Designing a minibinder against an HPt domain-containing protein

This site asks a binder to cover exposed hydrophobic side chains while satisfying the charges around them. The target, an HPt domain-containing protein from Bacteria candidate phyla, presents a mostly helical surface on which leucine, isoleucine and phenylalanine lie among acidic residues, arginines and histidines. Burying the nonpolar groups is generally favorable, but taking water from a charge without supplying a partner is costly. All structures and binding effects described here are model predictions, not experimental findings.

Target sequence: MTPRDGQLDESPVRMSLALGRVDGDKDLLEELVHTFQEDLSERVAALTAAIRRGDDQETFHAAHSLRGPLGILCAEKALALAEELETLGRAGRLGGAAAVGEAFEREMTKVAAFLSSFDWKSL

Starting sequence of the 78-residue minibinder: DRRERARRLYRLFLDYVARVLRYLPPVPNERSAALARKILWVFRFYVSDDDDEHVTLEDLEKAMRIFSRLVDRFLRRR

Predicted starting complex, target first:
Amino acid sequence: MTPRDGQLDESPVRMSLALGRVDGDKDLLEELVHTFQEDLSERVAALTAAIRRGDDQETFHAAHSLRGPLGILCAEKALALAEELETLGRAGRLGGAAAVGEAFEREMTKVAAFLSSFDWKSL
Amino acid sequence: DRRERARRLYRLFLDYVARVLRYLPPVPNERSAALARKILWVFRFYVSDDDDEHVTLEDLEKAMRIFSRLVDRFLRRR
Repeated sequence: MTPRDGQLDESPVRMSLALGRVDGDKDLLEELVHTFQEDLSERVAALTAAIRRGDDQETFHAAHSLRGPLGILCAEKALALAEELETLGRAGRLGGAAAVGEAFEREMTKVAAFLSSFDWKSL
Repeated sequence: DRRERARRLYRLFLDYVARVLRYLPPVPNERSAALARKILWVFRFYVSDDDDEHVTLEDLEKAMRIFSRLVDRFLRRR
């Protein structure tokens, strides 16, 4: 069985849709992506560490702050996971957040790899 | 850094954005509308549009840097 037929919808970032959100301004989009890449791993690590130590407030804050970048980049799976973590942090219900945090970390690894290998000339 | 400093800088940034938008022509044209839309997306990228208490200084500094470039490009083109 080949994985090719399902892979178009499984991209961690929908860059052509993101380009539409900035009115086709490739230079702006590239700059936004680069500023996100500068601290992406630190932000993911901070969120997962907050979940591990049961810090509701920091889990909420760290997850909430990722909504903007993930939304503009049309990183829909990562965004949904961040929103779930935001909800759990706001409600103080981190007892079930470990599995969601692990899924988020895996998805963000895919996002990071996609962004770092993305060919800006293709856009 | 401290949330109190981030909250103050966020309010100054909103003030600056409001001043720039007031500088745009009162009758919208496509160039001014495009700038306004890009400013909005930079704002949404770094700053939650519904909660100023969770803004970081680092995100605001990045947003202000990009915003300044957008304004510079707009002003250079007349």

At the outset, the binder meets the target through its second and third helices and the loop between them. Each variant is compared with the parent sequence, meaning the best design so far.

With Trp41Tyr, Phe45Tyr and Asp59Trp, the modelled complex seems more loosely bound. In the parent's second helix, Trp41 lies against target Arg21, Val22 and Ile72, while Phe45 sits among target Leu32, Phe36, Pro69 and Ile72. Asp59, in the third helix, forms a salt bridge with target Arg43. The variant cannot be placed reliably, so its contacts are unknown. A lost charge pair and a hydroxyl in a nonpolar patch are both plausible costs.

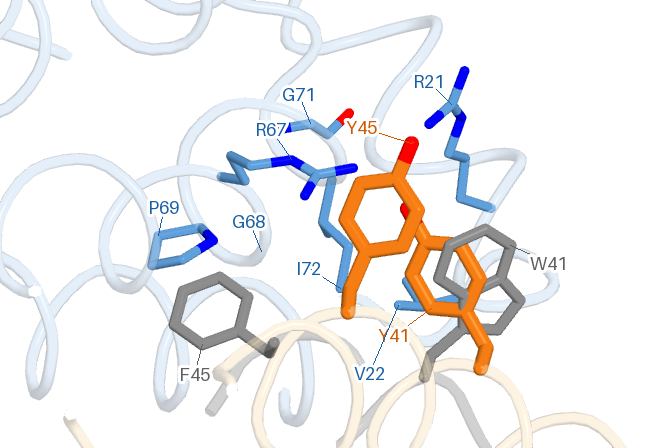
Phe45Tyr and Trp41Tyr laid onto the parent's pose near target Arg21, Val22, Pro69 and Ile72, with old side chains gray, new ones orange and target residues blue. In every panel, a dashed line is a polar contact in that particular model; the description keeps to bonds found in a majority of the models.

Under Lys38Arg, Arg44His and Phe45Tyr, all in the second helix, predicted binding is worse. The parent's Lys38 pairs with target Asp25 and rests on target Leu28, whereas its Arg44 only grazes target Gly68 and Ile72. Again no dependable binding geometry emerges. Phe45Tyr is shared with the previous variant, which casts suspicion on it without isolating it.

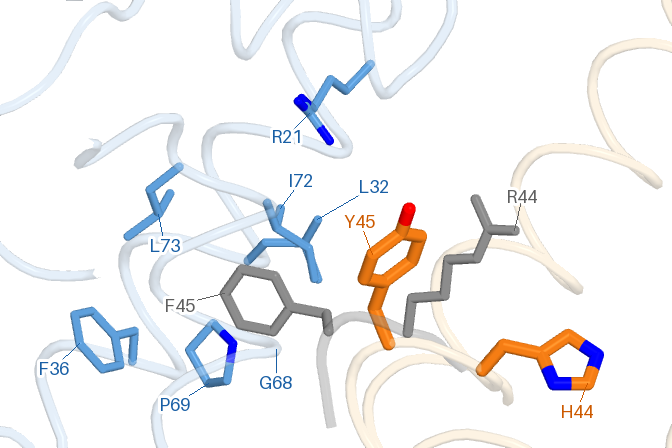
Phe45Tyr and Arg44His with target Arg21, Leu32, Phe36, Pro69 and Ile72.

Applied to the binder's loop, Asp50Gly, His54Leu and Thr56Arg are predicted to be highly beneficial for binding. Thr56 has no stable partner, but Arg56 forms a salt bridge with target Asp39 and lies against target Ser65 and Arg43, despite the latter's like charge. Leu54 covers target Phe60, His61 and His64, as the histidine does, and Gly50 gives up a glancing contact with target His64 and Arg67. Binder Arg65 also gains a salt bridge with target Glu38. The added charge pairs are a likely contribution, though the mutations' shares cannot be separated. This variant becomes the parent sequence.

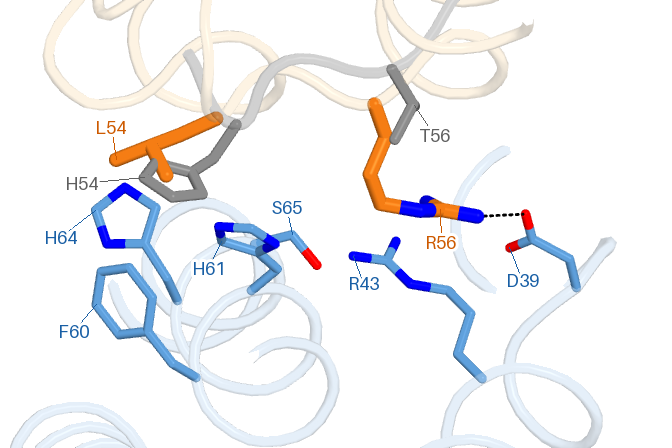
His54Leu and Thr56Arg with target Asp39, Arg43, Phe60, His61, His64 and Ser65.

With Leu54Ile, the modelled complex seems about as tightly bound. Isoleucine keeps target Phe60 and His61 but leaves His64, while binder Ser48 gains hydrogen bonds to the backbone of target His64 and Gly68. The loop appears to accommodate either aliphatic shape, and the parent keeps leucine.

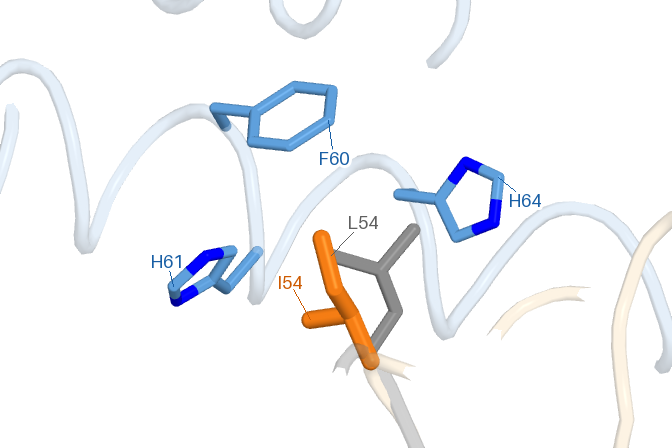
Leu54Ile with target Phe60, His61 and His64.

Under Lys38Met, Phe45Tyr and Lys62Arg, predicted binding is much worse. Methionine cannot reproduce Lys38's salt bridge with target Asp25. Arginine retains the charge of third-helix Lys62, which pairs with target Asp39 and hydrogen bonds to the backbone of target Thr35, but has a different shape. The variant's position on the target is uncertain, as with both earlier variants carrying Tyr45.

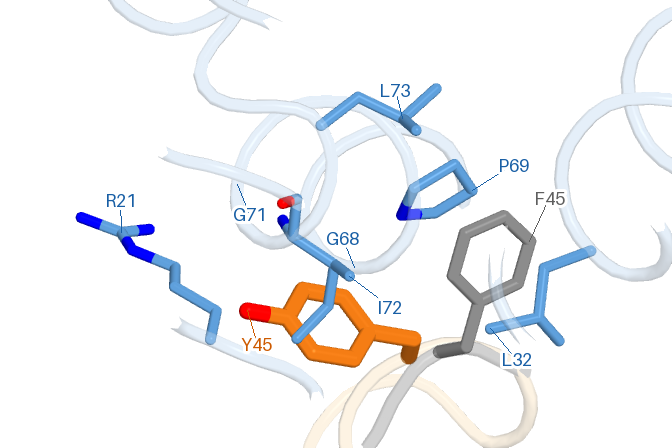
Phe45Tyr laid onto the parent's pose near target Leu32, Pro69, Ile72 and Leu73.

Applied to this binder, Arg37Leu, Glu58Leu and Ile66Ser are predicted to be strongly detrimental. In the parent, second-helix Arg37 pairs with target Asp23. On the third helix, Glu58 only brushes target Asp39, while Ile66 fits against target Glu31, Leu32 and Thr35. No trustworthy arrangement is found for the variant, but removing a salt bridge and shrinking a hydrophobic contact residue to serine could each do harm.

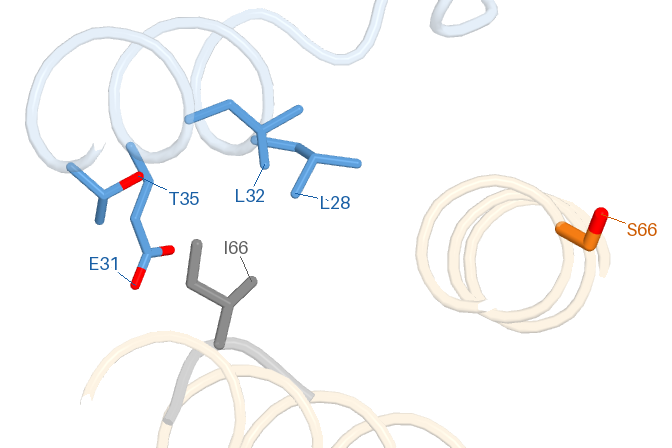
Ile66Ser laid onto the parent's pose near target Leu28, Glu31, Leu32 and Thr35.

With Tyr46Trp, Arg56Met and Asp59Arg, the modelled complex seems far more loosely bound. Trp46, in the second helix, touches target Leu32 and Thr35 but lacks the tyrosine's hydrogen bond to Thr35. Met56 loses the arginine's contacts, including its bridge to target Asp39, and Arg59 puts a positive charge beside target Arg43 in place of a complementary one. Binder Leu54 also comes away from its patch. New salt bridges from binder Lys62 and Arg73 to target Glu38 and Asp27, respectively, apparently fail to compensate.

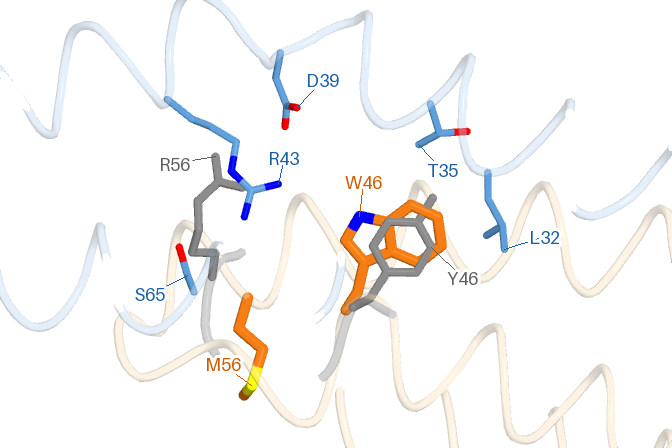
Tyr46Trp and Arg56Met with target Leu32, Thr35, Asp39, Arg43 and Ser65.

Under Ser48Leu, Leu54Ala and Arg65Phe, predicted binding is essentially unaffected. Ala54 reaches only His64 of the leucine's target partners, and third-helix Phe65 forfeits the bridge to target Glu38. Meanwhile loop residue 48 goes from skimming target His64 to resting on target Arg67, and binder Lys62 picks up target Glu38. Gains may offset losses, or the lost contacts may matter little. The parent sequence is unchanged.

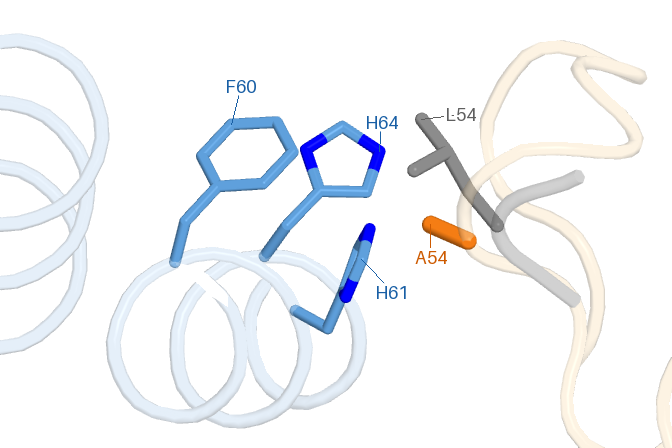
Leu54Ala with target Phe60, His61 and His64.

Applied alone, Trp41Asn is predicted to be beneficial for binding. Tryptophan spreads across target Arg21, Val22 and Ile72 and hydrogen bonds to the Arg21 backbone. Asparagine keeps the Val22 contact and adds a hydrogen bond to target Asp23, while binder Arg44 takes over bonding to the Arg21 backbone. Although binder Lys38 loses its packing against target Asp25, this polar edge seems better served by a well-placed amide than by a large ring. Asn41 joins the parent sequence.

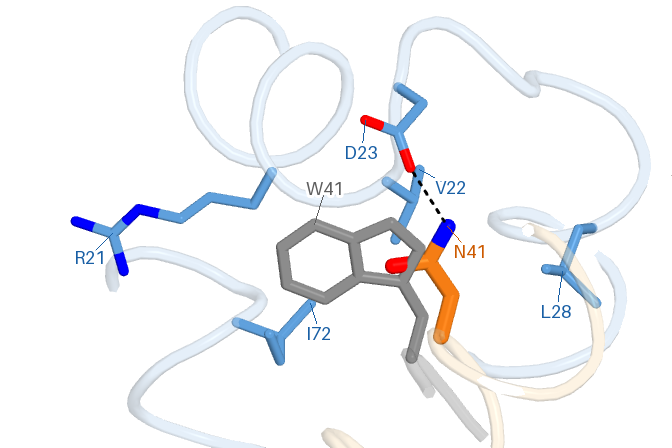
Trp41Asn with target Arg21, Val22, Asp23, Leu28 and Ile72.

With Tyr10Phe, Tyr46Leu and Arg73Glu, the modelled complex seems more loosely bound. Leu46 still meets target Leu32 but cannot make the tyrosine's hydrogen bonds to target Thr35 and the Phe36 backbone. Reversing the charge of third-helix Arg73 removes its salt bridge, which in this parent is with target Glu31. Binder Arg65 also loses target Glu38, though binder Val42 gains contact with target Leu28. Position 10, in the first helix, stays off the interface, so the lost polar contacts are the likelier cause.

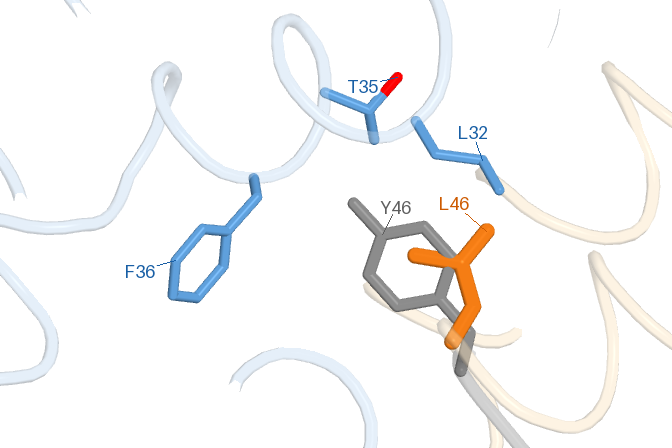
Tyr46Leu with target Leu32, Thr35 and Phe36.

Under Pro25Ala, Met64Phe and Leu70His, predicted binding is better. Third-helix Leu70, which touches target Leu28 in the starting design, has no lasting contact in this parent. His70 lies against target Glu31 and hydrogen bonds to it, a sensible use of a donor beside a carboxylate. Binder positions 25 and 64, in the first and third helices, engage the target neither before nor after, although they could act through the fold. All three mutations pass into the parent sequence.

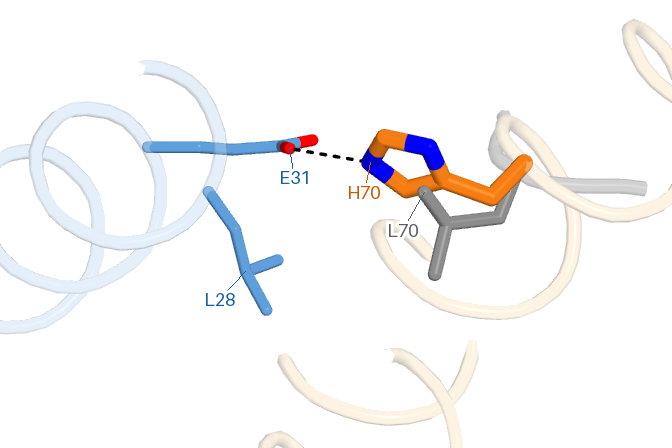
Leu70His with target Leu28 and Glu31.

Applied to this parent, Val42Thr, Val47Leu and Leu60Val are predicted to be roughly neutral. In the second helix, Val42 only skims target Leu28 and Leu32, whereas Thr42 settles against Leu32. Binder Tyr46 gains a hydrogen bond to that residue's backbone, and binder positions 47 and 60 remain out of contact. These adjustments bring no clear benefit and are not kept.

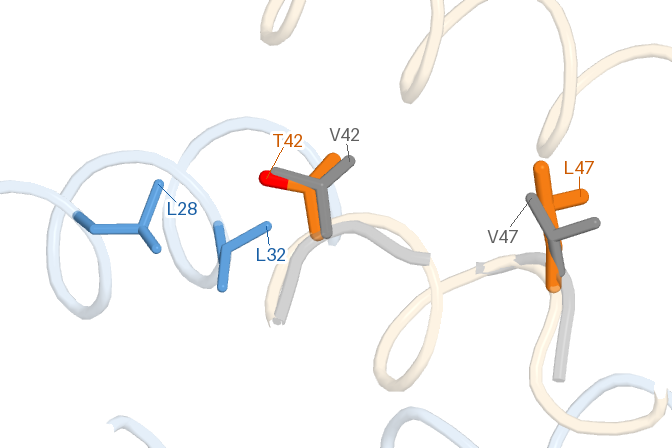
Val42Thr and Val47Leu with target Leu28 and Leu32.

With Arg76Ala, the modelled complex seems about as tightly bound. Neither side chain holds a target contact from this position near the end of the third helix, which fits the lack of effect. The parent retains arginine.

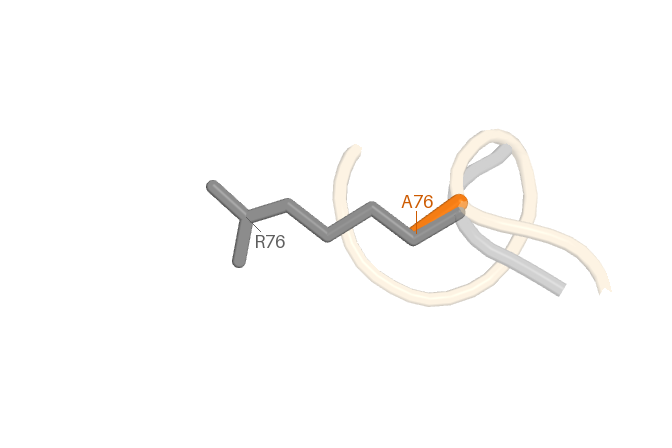
Arg76Ala, with no target residue close enough to draw.

Under Arg31Ala, Tyr46Leu and Ser48Gly, predicted binding is much worse. Leu46 lacks the tyrosine's hydrogen bonds and shifts from target Leu32 to target Phe36, Gly68 and Ile72. Binder Asn41 trades target Val22 and Asp23 for the Arg21 backbone, binder Arg37 no longer rests on Asp23, and binder Lys38 and Val42 find new contacts. Together these suggest that the second helix sits differently. Binder positions 31 and 48 have no steady partners either way, but a more flexible loop might add to the cost of losing the tyrosine.

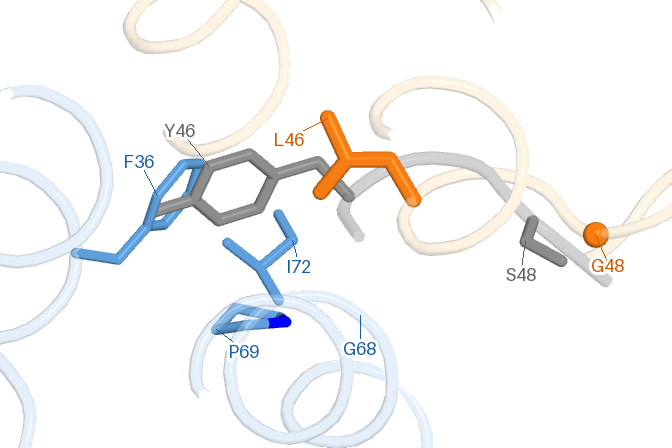
Tyr46Leu and Ser48Gly, with the parent laid onto the variant's pose, near target Phe36, Gly68, Pro69 and Ile72.

Applied alone, Lys62Ala is predicted to be detrimental to binding. Lysine pairs with target Asp39, lies along target Thr35 and hydrogen bonds to its backbone, whereas alanine scarcely reaches Thr35. Binder Tyr46 also loses its hydrogen bonds, and binder Phe45 loses target Leu73. The lysine therefore seems to steady neighboring contacts as well as making its own, outweighing its proximity to the like charge of target Arg43.

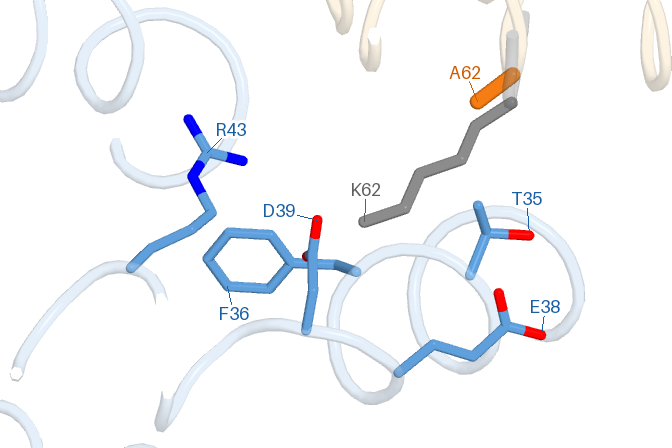
Lys62Ala with target Thr35, Phe36, Glu38, Asp39 and Arg43.

With Asn41Ser, Arg56Val and Lys62Gln, the modelled complex seems far more loosely bound. The parent's Arg56 and Lys62 both pair with target Asp39, and neither replacement is charged. Serine may also be too short for the asparagine's hydrogen bonds to target Asp23 and the Val22 backbone. These are inferences from the parent, since the variant has no well-defined placement.

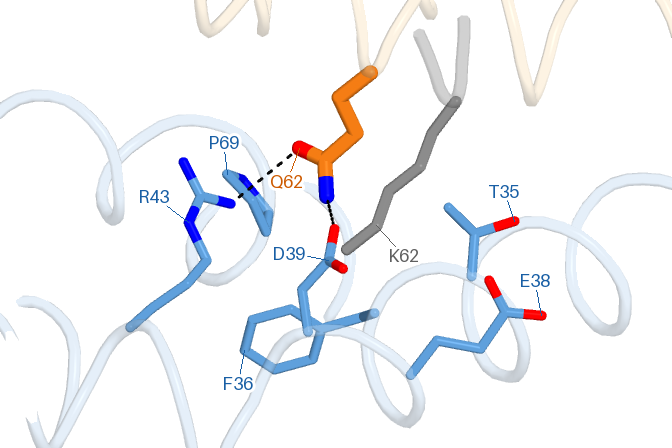
Lys62Gln with target Thr35, Phe36, Glu38, Asp39, Arg43 and Pro69.

Under Arg22Gly, predicted binding is essentially unaffected. This position in the binder's first helix has no persistent target contact with either residue. Glycine can weaken a helix, but no binding penalty is apparent here, and the mutation is not adopted.

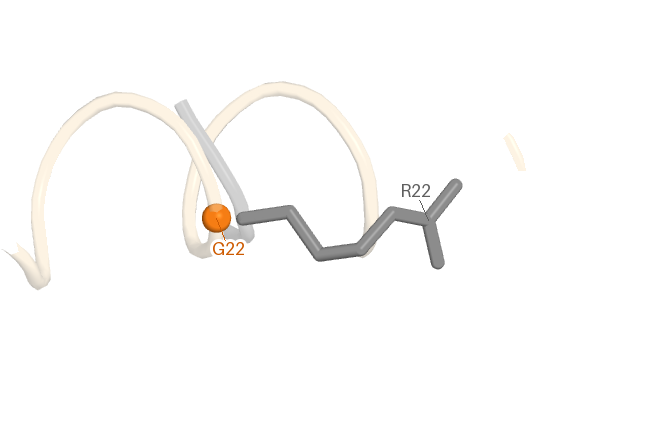
Arg22Gly, with no target residue near enough to show.

The best design overall carries Pro25Ala, Trp41Asn, Asp50Gly, His54Leu, Thr56Arg, Met64Phe and Leu70His. It is predicted to bind far better than the starting design, and its interface is modelled with confidence.

Final sequence: DRRERARRLYRLFLDYVARVLRYLAPVPNERSAALARKILNVFRFYVSDGDDELVRLEDLEKAFRIFSRHVDRFLRRR

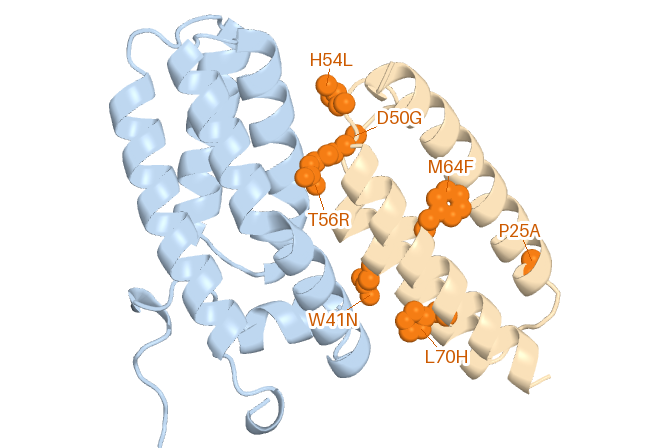
The whole final complex, with the target pale blue, the binder pale orange and side chains that differ from the start as orange spheres.

The predictions favor a compact hydrophobic center surrounded by matched polar groups. At the center, binder Phe45 covers target Leu32, Phe36, Pro69, Ile72 and Leu73, binder Ile66 adds packing on target Leu32 and Thr35, and binder Tyr46 combines packing with hydrogen bonds to target Thr35 and the Phe36 backbone. Every variant altering one of these three is predicted to bind worse, although each carries other mutations too.

Around that center, the favored pattern places binder Arg56 and Lys62 at target Asp39 and binder Asp59 at target Arg43. Hydrogen bond donors suit the acidic edges, with binder Asn41 at target Asp23 and binder His70 at target Glu31, supported by binder Lys38 and Arg69 pairing with target Asp25 and Glu31. The evidence is most direct for Asn41 and Lys62, whose effects are isolated by single mutations. Binder positions 54 and 65 appear more tolerant, as do the noncontacting positions 22 and 76. The predictions argue against adding a hydroxyl at binder position 45, replacing Tyr46 with leucine or tryptophan, putting a small polar residue at 66, and removing or reversing the charges that face target Asp39 and Arg43.